# Reading a nanobody interface on a Nocardia DUF6630 protein, one swap at a time

What holds a nanobody to this target, and what loosens it? The target is a DUF6630 domain-containing protein from Nocardia. No nanobody described here has been made or tested: the structures are computed, and so is every statement about binding.

Target sequence: MAIGELQRAALFEIVELWSPFVDESRSDLAAVLDDDDDQGPEGVLVDSLRGYCLTYCDWKSDPPEIRSYLERLPLCPPELTWEWYDWNDQGRWDPDDLRKFLWPLADRCLTLGVAVVGVYVDGDGFTLGFIGVDKLDRLLKLAATAEAKIYVHRTGAPLP

Starting nanobody: QVQLVESGGGSVQAGGSLRLSCAASGRTSSIEQYAWFRQAPGKERENVAVIILIVDLTYYAESVKGRFTISRDNAKNTVYLQMNSLKPEDTAVYYCAALEEIIVGGVRPSDYDYWGQGTQVTVSS

Predicted structure:
């Protein structure tokens, strides 16, 4: 499927909004768009942001591995701590229910003004990244224009 | 845990208007977005409109854009679908759905956690 001009413009704006390395991410996006394979808006977005503000996790990634990937991201909140998760959990990690890890993580990050987001990927893997809550409105509107499927994991917890 | 109840369906002549309501009850504080879907006889259920609560973002299927408006009453836990300039092709059962996270860029019925029972809309020519 061809990516239209409005979608293309929105993808560049997402990169400018989200990437901590704007020039590099814009250059990568331009290159992927010029490559004219059958990638949709999600694929080109992931290829341009992976390694900058977005990490890829395959289906076998467990919470320690996911944490390691997230801590390498420049946008990982420096205040983020991990005591909320039982690293010695006797139960088995369930790769078919990512909410058990991602929602508590997202709730923690929201206390720091940061949302946990993902760009859809075809297949068994998933992507994760961080973005300031103040940027969510713009990100979501751009994603809708780009027709890029994006998840935001829990954006608020009830007050105590 | 969350219950959704649609109302406001009925019969109307082409060119007319209807407003559907979706009253939400139960643990609604965890809901991040609502959607309207519709299903015509013999067809797949399709997304009509989405409203994302925290950022007040709405989006629509191309076939209803400019004619339908999704909105929310903050005080009543109620979501609306204002349907104007109705066409016979809009005849369907309309469903309200709710989701505990945010998804943009192409929602499907399987994405949603909670569903209402549906309300019939019939548009005669």
């Amino acid at each position: 499927m061809a990516i239209g001009e409005l979608q293309r413009a929105a993808l560049f704006e997402i990169v400018e909004l989200w990437s901590p390395f704007v020039d590099e991410s814009r250059s990568d996006l331009a290159a992927v768009l010029d490559d004219d394979d059958d990638q949709g808006p999600e694929g080109v977005l992931v290829d341009s942001l992976r390694g900058y503000c977005l990490t890829y996790c395959d289906w076998k990634s467990d919470p320690p591995e996911i944490r390691s990937y997230l801590e390498r991201l420049p946008l990982c909140p420096p205040e983020l701590t991990w005591e909320w998760y039982d690293w010695n959990d006797q139960g088995r990690w369930d790769p078919d229910d990512l909410r058990k890890f991602l929602w508590p993580l997202a709730d923690r990050c929201l206390t720091l003004g940061v949302a946990v987001v993902g760009v859809y990927v075809d297949g068994d893997g998933f992507t994760l990244g961080f973005i300031g809550v103040d940027k969510l409105d713009r990100l979501l509107k751009l994603a809708a224009t780009a027709e890029a499927k994006i998840y935001v994991h829990r954006t608020g917890a009830p007050l105590p | 845990q969350v219950q959704l109840v649609e109302s406001g369906g009925g019969s109307v002549q082409a060119g007319g208007s209807l407003r559907l309501s979706c009253a939400a009850s139960g643990r609604t504080s965890s809901i991040e977005q609502y959607a309207w879907f519709r299903q015509a006889p013999g067809k797949e259920r399709e997304n009509v409109a989405v409203i994302i609560l925290i950022v007040d973002l709405t989006y629509y299927a191309e076939s209803v854009k400019g004619r339908f408006t999704i909105s929310r009453d903050n005080a009543k836990n109620t979501v609306y679908l204002q349907m104007n300039s109705l066409k016979p092709e809009d005849t369907a059962v309309y469903y309200c759905a709710a989701l505990e996270e945010i998804i943009v860029g192409g929602v499907r019925p399987s994405d949603y956690d909670y569903w209402g029972q549906g309300t019939q809309v019939t548009v005669s020519s």

Both chains are numbered straight along the sequence shown, not by an antibody scheme.

How does the starting design sit? Its CDR3 loop runs beside a target strand, where I102 and V104 pair backbone to backbone with target V152 and I150. The side chain of V104 also rests on target L140, a helical residue, and I102 covers L140 and V152. From CDR2, V55 and L57 reach the same helix around L136, D137, L140 and K141. Acids ring this greasy center: binder E101 and D113 form salt bridges with target R99, D111 forms one with target K149, and E32 in CDR1 hydrogen-bonds to target T155. Each variant below is compared with the working design, which is replaced only when a variant is predicted to bind better.

## CDR2 and CDR3 against the helix

The first variant carries I54→T in CDR2 and V104→S in CDR3. I54 has no lasting contact with the target, while V104 packs on L140 and pairs with I150. If these were the only differences from the working design, would binding remain the same?

Prediction: No, it would decrease. T54 gains a hydrogen bond to target T155, and S104 gains one to the backbone of A148 while keeping the strand pairing. What disappears is V104's packing on L140, and a small polar side chain is probably a poor substitute there. The two swaps came together, so the blame cannot be divided.

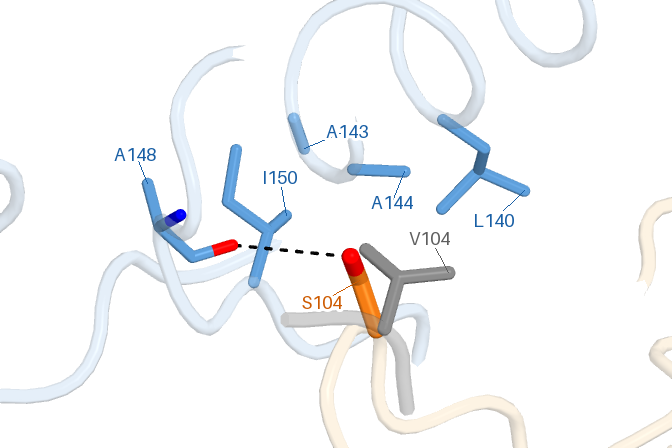
Close-up of V104→S with target residues L140, A143, A144, A148 and I150; the old side chain is gray, the new one orange and the target blue. Only one of the repeated predictions is pictured each time, with dashes for its possible hydrogen bonds; some don't hold up in repeat predictions, and the text doesn't count them.

Next come E32→Q in CDR1 with G105→N and G106→A in CDR3. E32 hydrogen-bonds to T155, including its backbone; the two glycines only skim the target near K149. Suppose the working design acquires all three: which direction would binding move?

Prediction: Probably nowhere; it stays flat. Q32 gives up the T155 hydrogen bonds and lies against target R154 instead. N105 hydrogen-bonds to the backbones of A143 and A148, while A106 finds no stable partner. The new contacts may simply offset the lost ones.

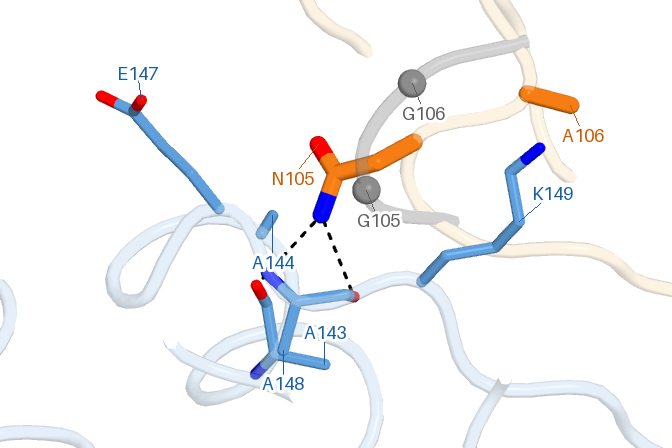
Close-up of G105→N and G106→A with target residues A143, A144, E147, A148 and K149.

Now compare the working design with a variant carrying I54→L, L57→T and G106→E. I54 still lacks a firm contact, L57 packs on L140 and K141, and G106 lies loosely near K149. Which binds the target more tightly?

Prediction: The working design does. L54 now packs on T155, but T57 trades its greasy contacts for a hydrogen bond to D137. E106 comes near K149 without forming a salt bridge. Losing hydrophobic cover at position 57 is a plausible cause, though no swap was tried alone.

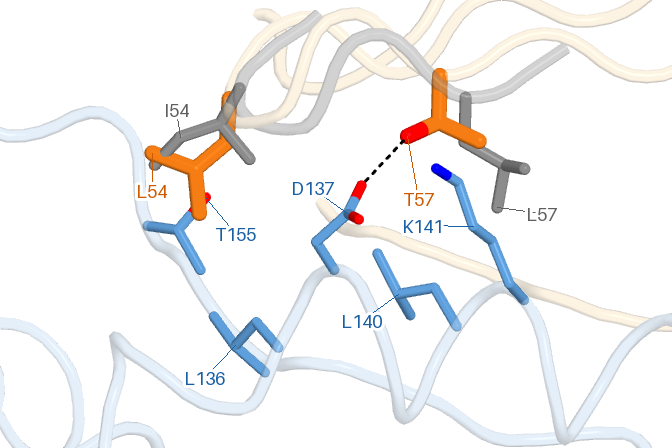
Close-up of L57→T and I54→L with target residues L136, D137, L140, K141 and T155.

## CDR3 along the strand

This variant pairs I102→L with R108→N, both in CDR3. I102 packs on L140 and V152 and shares a backbone pairing with V152; R108 hovers near K149. If these were the only differences from the working design, would binding remain the same?

Prediction: No, it would decrease, and by a wide margin. L102 keeps V152 but loses L140, and N108 is no closer to K149 than before. Farther off, E100 loses its packing on W103, E101 its hydrogen bond to H153, and D113 its salt bridge with R99. The loop seems to have shifted as a whole, but which swap is responsible is unclear.

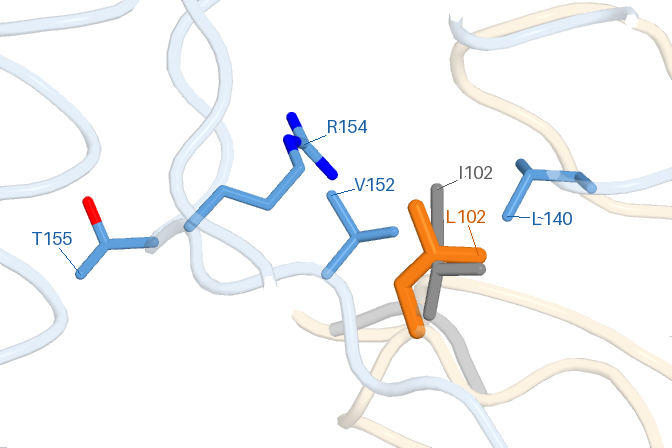
Close-up of I102→L with target residues L140, V152, R154 and T155.

E100, near the start of CDR3, packs on the aromatic ring of target W103. In a hypothetical where the working design acquires E100→Y alone, which direction would binding move?

Prediction: Probably neither; it holds level. Y100 stays on W103, adds packing on L159, and its backbone hydrogen-bonds to R154. An aromatic side chain evidently fits here as well as the acid, yet the added contacts bring no computed gain.

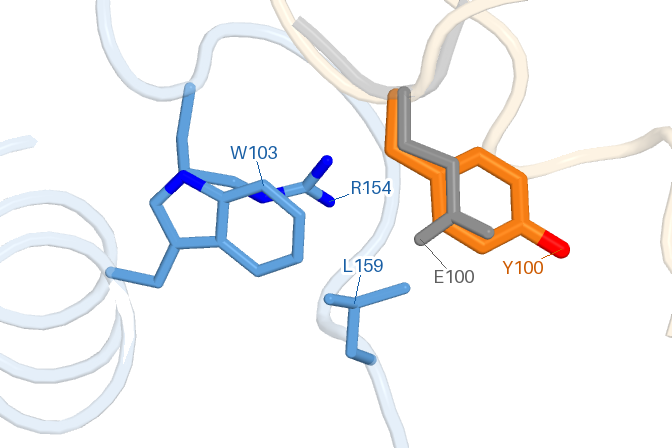
Close-up of E100→Y with target residues W103, R154 and L159.

## The greasy center and its neighbors

V55→S and V104→G arrive together. V55 in CDR2 packs on L136, D137 and L140; V104 packs on L140 from the CDR3 side and pairs with I150. Compare this variant with the working design: which binds more tightly?

Prediction: The working design, by a large margin. The model cannot place the variant reliably, so there are no new contacts to read. Both swaps strip hydrophobic bulk from around L140, which probably matters, but their separate shares are unknown.

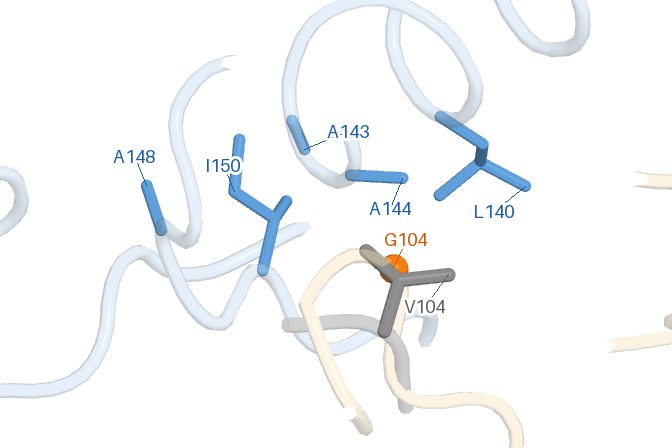
Close-up of V104→G with target residues L140, A143, A144, A148 and I150.

L99 opens CDR3 and only brushes target R99. If L99→M were the only difference from the working design, would binding remain the same?

Prediction: No, it would decrease sharply. M99 has no lasting contact, and nearby E101 loses its hydrogen bond to H153. These small changes do not really explain so large a drop.

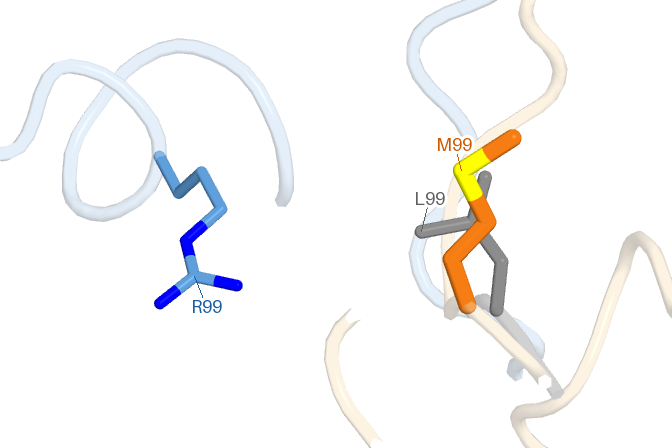
Close-up of L99→M with target residue R99.

The next variant holds V55→Q, L57→P and E101→P. V55 and L57 cover the helix around L140, while E101 has a salt bridge with R99, hydrogen bonds to W103 and H153, and packing on W103. If the working design took on all three, which way would binding move?

Prediction: Downward, most likely, and a long way. No dependable pose emerges. The swaps place a polar side chain at 55, remove the leucine at 57 and erase the charge facing R99; any of these could hurt, and the variant does not separate them.

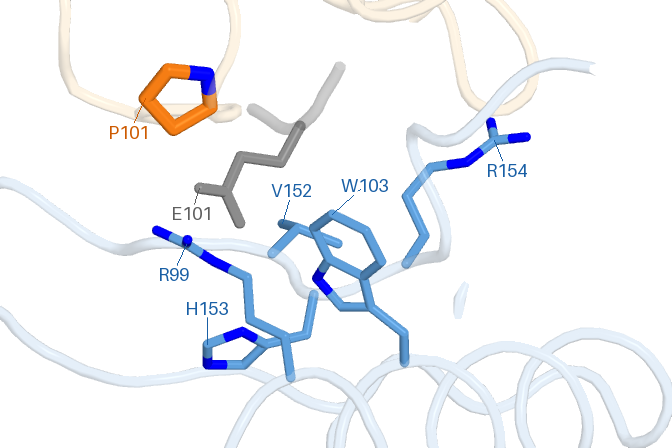
Close-up of E101→P with target residues R99, W103, V152, H153 and R154.

## The charged end of CDR3

D111 forms a salt bridge with target K149. Compare the D111→E variant with the working design: which binds the target more tightly?

Prediction: The D111→E variant. E111 keeps the salt bridge and adds a hydrogen bond to Y151. The likely reason is that glutamate preserves the negative charge on a longer side chain. Elsewhere, E100 now forms a salt bridge with R154, and L57 packs on A144. The working design carries E111 from here on.

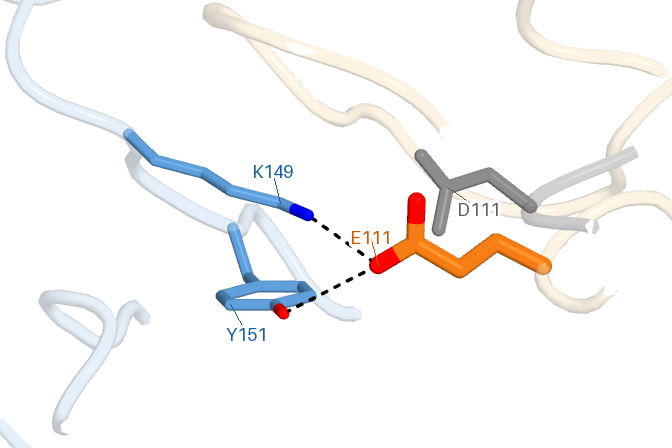
Close-up of D111→E with target residues K149 and Y151.

E101 still bonds with R99, W103 and H153. If E101→A were the only difference from the working design, would binding remain the same?

Prediction: No, it would decrease. A101 merely grazes W103 and V152, so a charged, hydrogen-bonding side chain has been replaced by one that can do neither. That loss is the likeliest cause. The salt bridge from E100 to R154 and the backbone hydrogen bond from G106 to K149 also vanish.

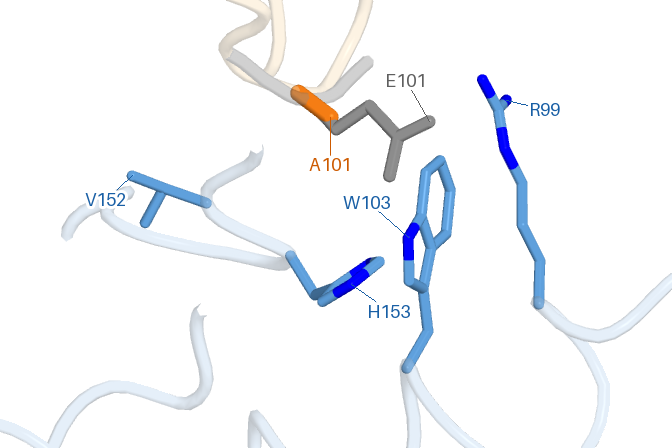
Close-up of E101→A with target residues R99, W103, V152 and H153.

V107→T and R108→S come as a pair. V107 has no settled contact, and R108 holds its positive charge close to the positive K149. Suppose the working design acquires both: which direction would binding move?

Prediction: Upward, most likely. Neither T107 nor S108 makes a lasting contact, and the E100 and G106 bonds to R154 and K149 are lost here too. Relief from like-charge repulsion is a reasonable inference, but V107→T has not been ruled out as a contributor. Both swaps join the working design.

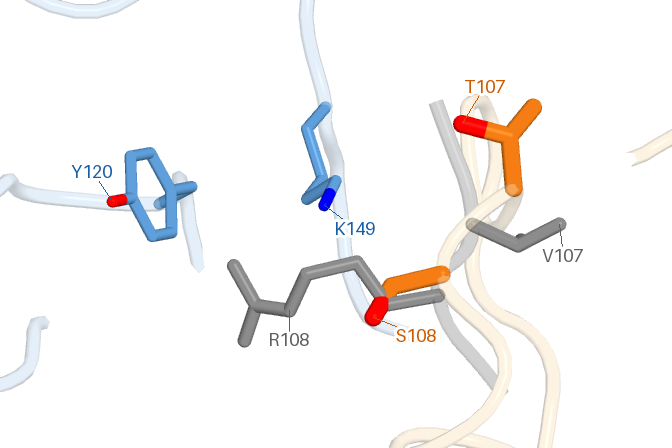
Close-up of R108→S and V107→T with target residues Y120 and K149.

## CDR2 and CDR3 around L140

In the working design, V104 packs on L140, A143 and A144 and pairs with I150. Compare the V104→Q variant with it: which binds more tightly?

Prediction: The working design, by a wide margin. The variant's placement is too uncertain to yield contacts. With only one swap made, the loss belongs to position 104, where a longer, polar side chain probably suits this greasy pocket badly.

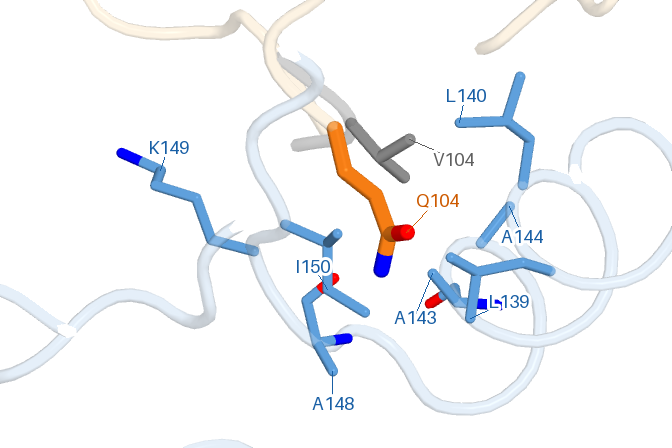
Close-up of V104→Q, the variant laid onto the earlier design's pose, with target residues L139, L140, A143, A144, A148, K149 and I150.

I54 now packs on T155. If I54→Y were the only difference from the working design, would binding remain the same?

Prediction: Yes, it would remain about the same. Y54 keeps T155 and adds L136. The larger aromatic side chain is accommodated, but its extra contact earns no computed advantage by itself.

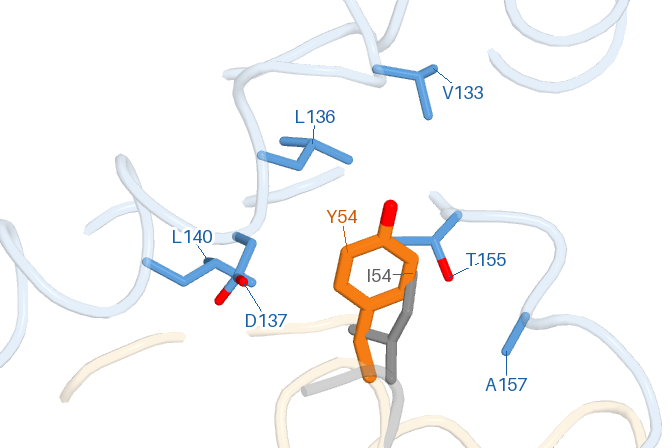
Close-up of I54→Y with target residues V133, L136, D137, L140, T155 and A157.

L99→M returns, this time with E100→G. L99 still only touches the edge of R99, and E100 packs on W103. If the working design acquired both, which direction would binding move?

Prediction: Downward, most likely, and steeply. M99 has no stable contact, G100 scarcely reaches R154, and L57 loses its packing on L140. Glycine has no side chain to cover W103, but L99→M was also predicted to be very costly alone, so the glycine's share is unknown.

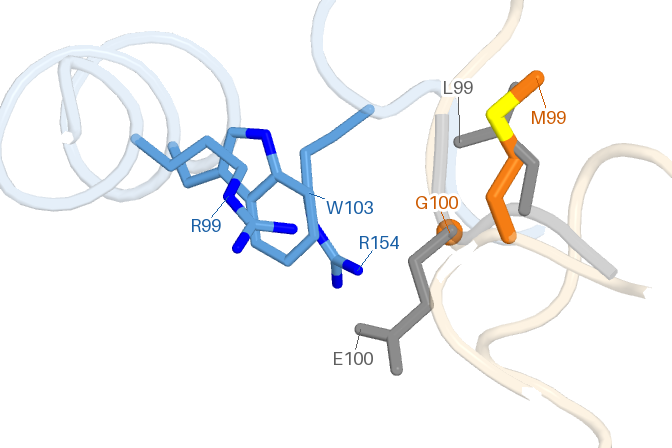
Close-up of E100→G and L99→M with target residues R99, W103 and R154.

Another variant joins I54→Y, V55→I and E100→Y. I54 packs on T155, V55 on D137 and L140, and E100 on W103. Which binds the target more tightly, this variant or the working design?

Prediction: The variant. Y54 spreads over L136, D137, L140 and L159, and I55 covers D137, L140 and K141. Y100 leaves W103 to pack on T155 and G156, with its backbone hydrogen-bonding to R154. S30 in CDR1 also gains bonds to R154 and G156. Broader hydrophobic and aromatic cover probably helps. Each tyrosine was predicted to be neutral alone, in earlier backgrounds, and V55→I was never isolated, so the credit goes to the set. All three swaps are carried forward.

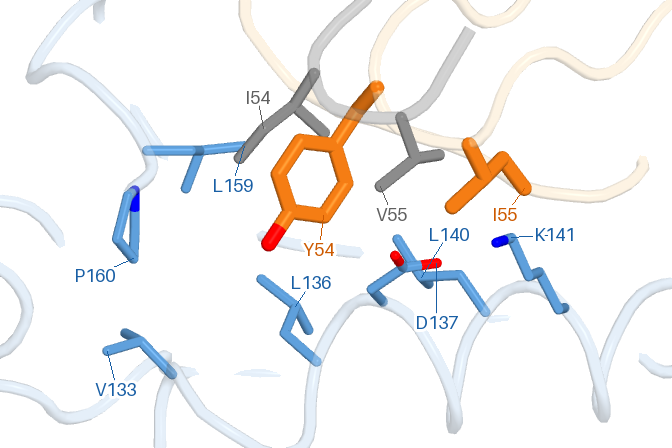
Close-up of I54→Y and V55→I with target residues V133, L136, D137, L140, K141, L159 and P160.

I55→R, L57→P and D113→I are next. I55 packs on D137, L140 and K141, L57 packs on A144, and D113 forms a salt bridge with R99. If these were the only differences from the working design, would binding remain the same?

Prediction: No, it would fall dramatically. The model offers no pose firm enough to interpret. The variant puts a charge where a greasy side chain sat and removes the acid facing R99. Both are plausible harms, but the three swaps cannot be told apart.

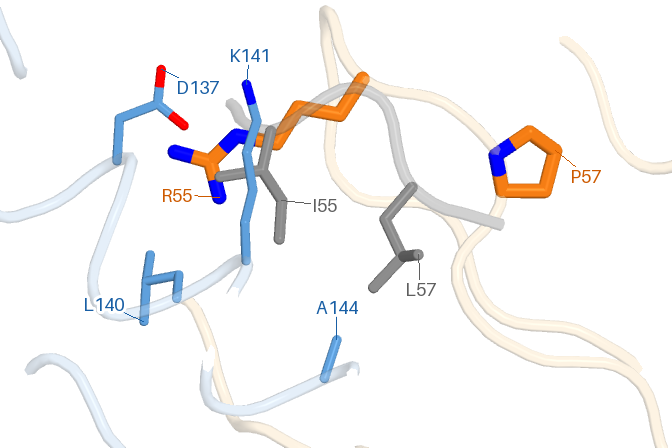
Close-up of I55→R and L57→P, the variant laid onto the earlier design's pose, with target residues D137, L140, K141 and A144.

Finally, L57→F is combined with I102→L. L57 packs on A144; I102 packs on L140 and V152 and pairs with V152. In a hypothetical where the working design acquires both, which direction would binding move?

Prediction: Probably nowhere; it stays flat. F57 still packs on A144. L102 keeps V152 and its backbone pairing, exchanging L140 for L159. One hydrophobic side chain replaces another at each site, which may be why little changes. I102→L also appeared in a variant with a large predicted loss, so its effect may depend on its companions or background.

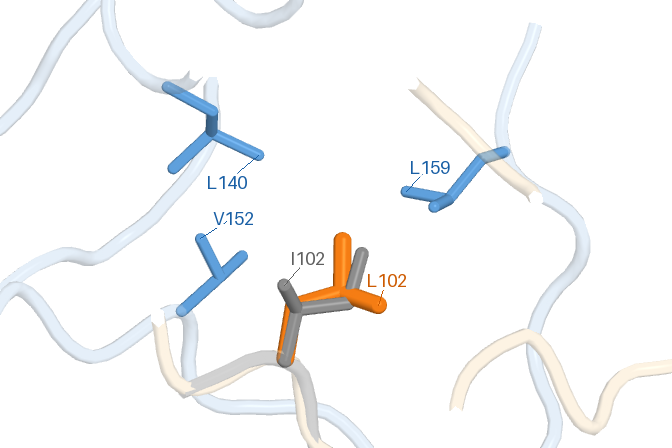
Close-up of I102→L with target residues L140, V152 and L159.

## The design that emerges

The best design overall carries I54→Y, V55→I, E100→Y, V107→T, R108→S and D111→E. It is predicted to bind far better than the starting nanobody, with a confidently modelled interface.

Final nanobody: QVQLVESGGGSVQAGGSLRLSCAASGRTSSIEQYAWFRQAPGKERENVAVIILYIDLTYYAESVKGRFTISRDNAKNTVYLQMNSLKPEDTAVYYCAALYEIIVGGTSPSEYDYWGQGTQVTVSS

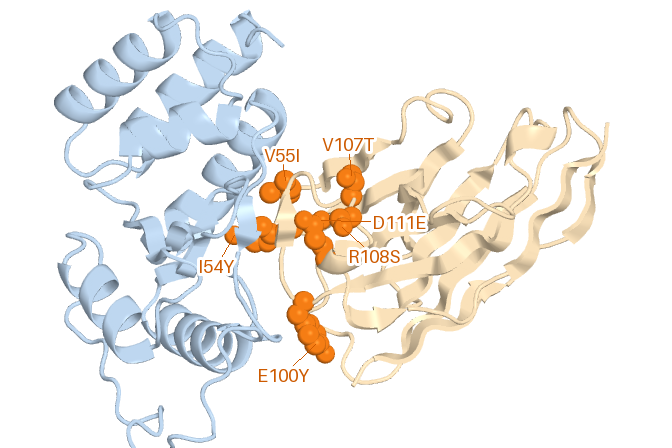
The whole final complex, with the target pale blue, the binder pale orange and the side chains that differ from the start shown as orange spheres.

## What this target wants from a binder

Which positions carry the interface? The predictions favor a greasy center around target L140. Position 104 wants a compact hydrophobic side chain such as valine: glutamine alone is predicted to be very costly, and serine and glycine appear only in losing variants. Position 55 favors valine or isoleucine; serine, glutamine and arginine all sit in losing combinations. Position 57 accepts leucine and perhaps phenylalanine, while proline and threonine are suspect but untested alone. Tyrosines at 54 and 100 look useful together with isoleucine at 55.

Where does charge belong? Glutamate at 101 is worth keeping near R99, W103 and H153, and glutamate at 111 suits K149. Aspartate at 113 faces R99 and is best retained, though its loss was never isolated. A positive charge at 108, close to K149, is probably best avoided.

What calls for caution? Leucine at 99 should stay, even though its contacts do not show why methionine fares so badly. Isoleucine at 102 is the safer choice, since leucine there gives mixed results. More contacts alone are no guarantee: several variants gain them without any predicted improvement.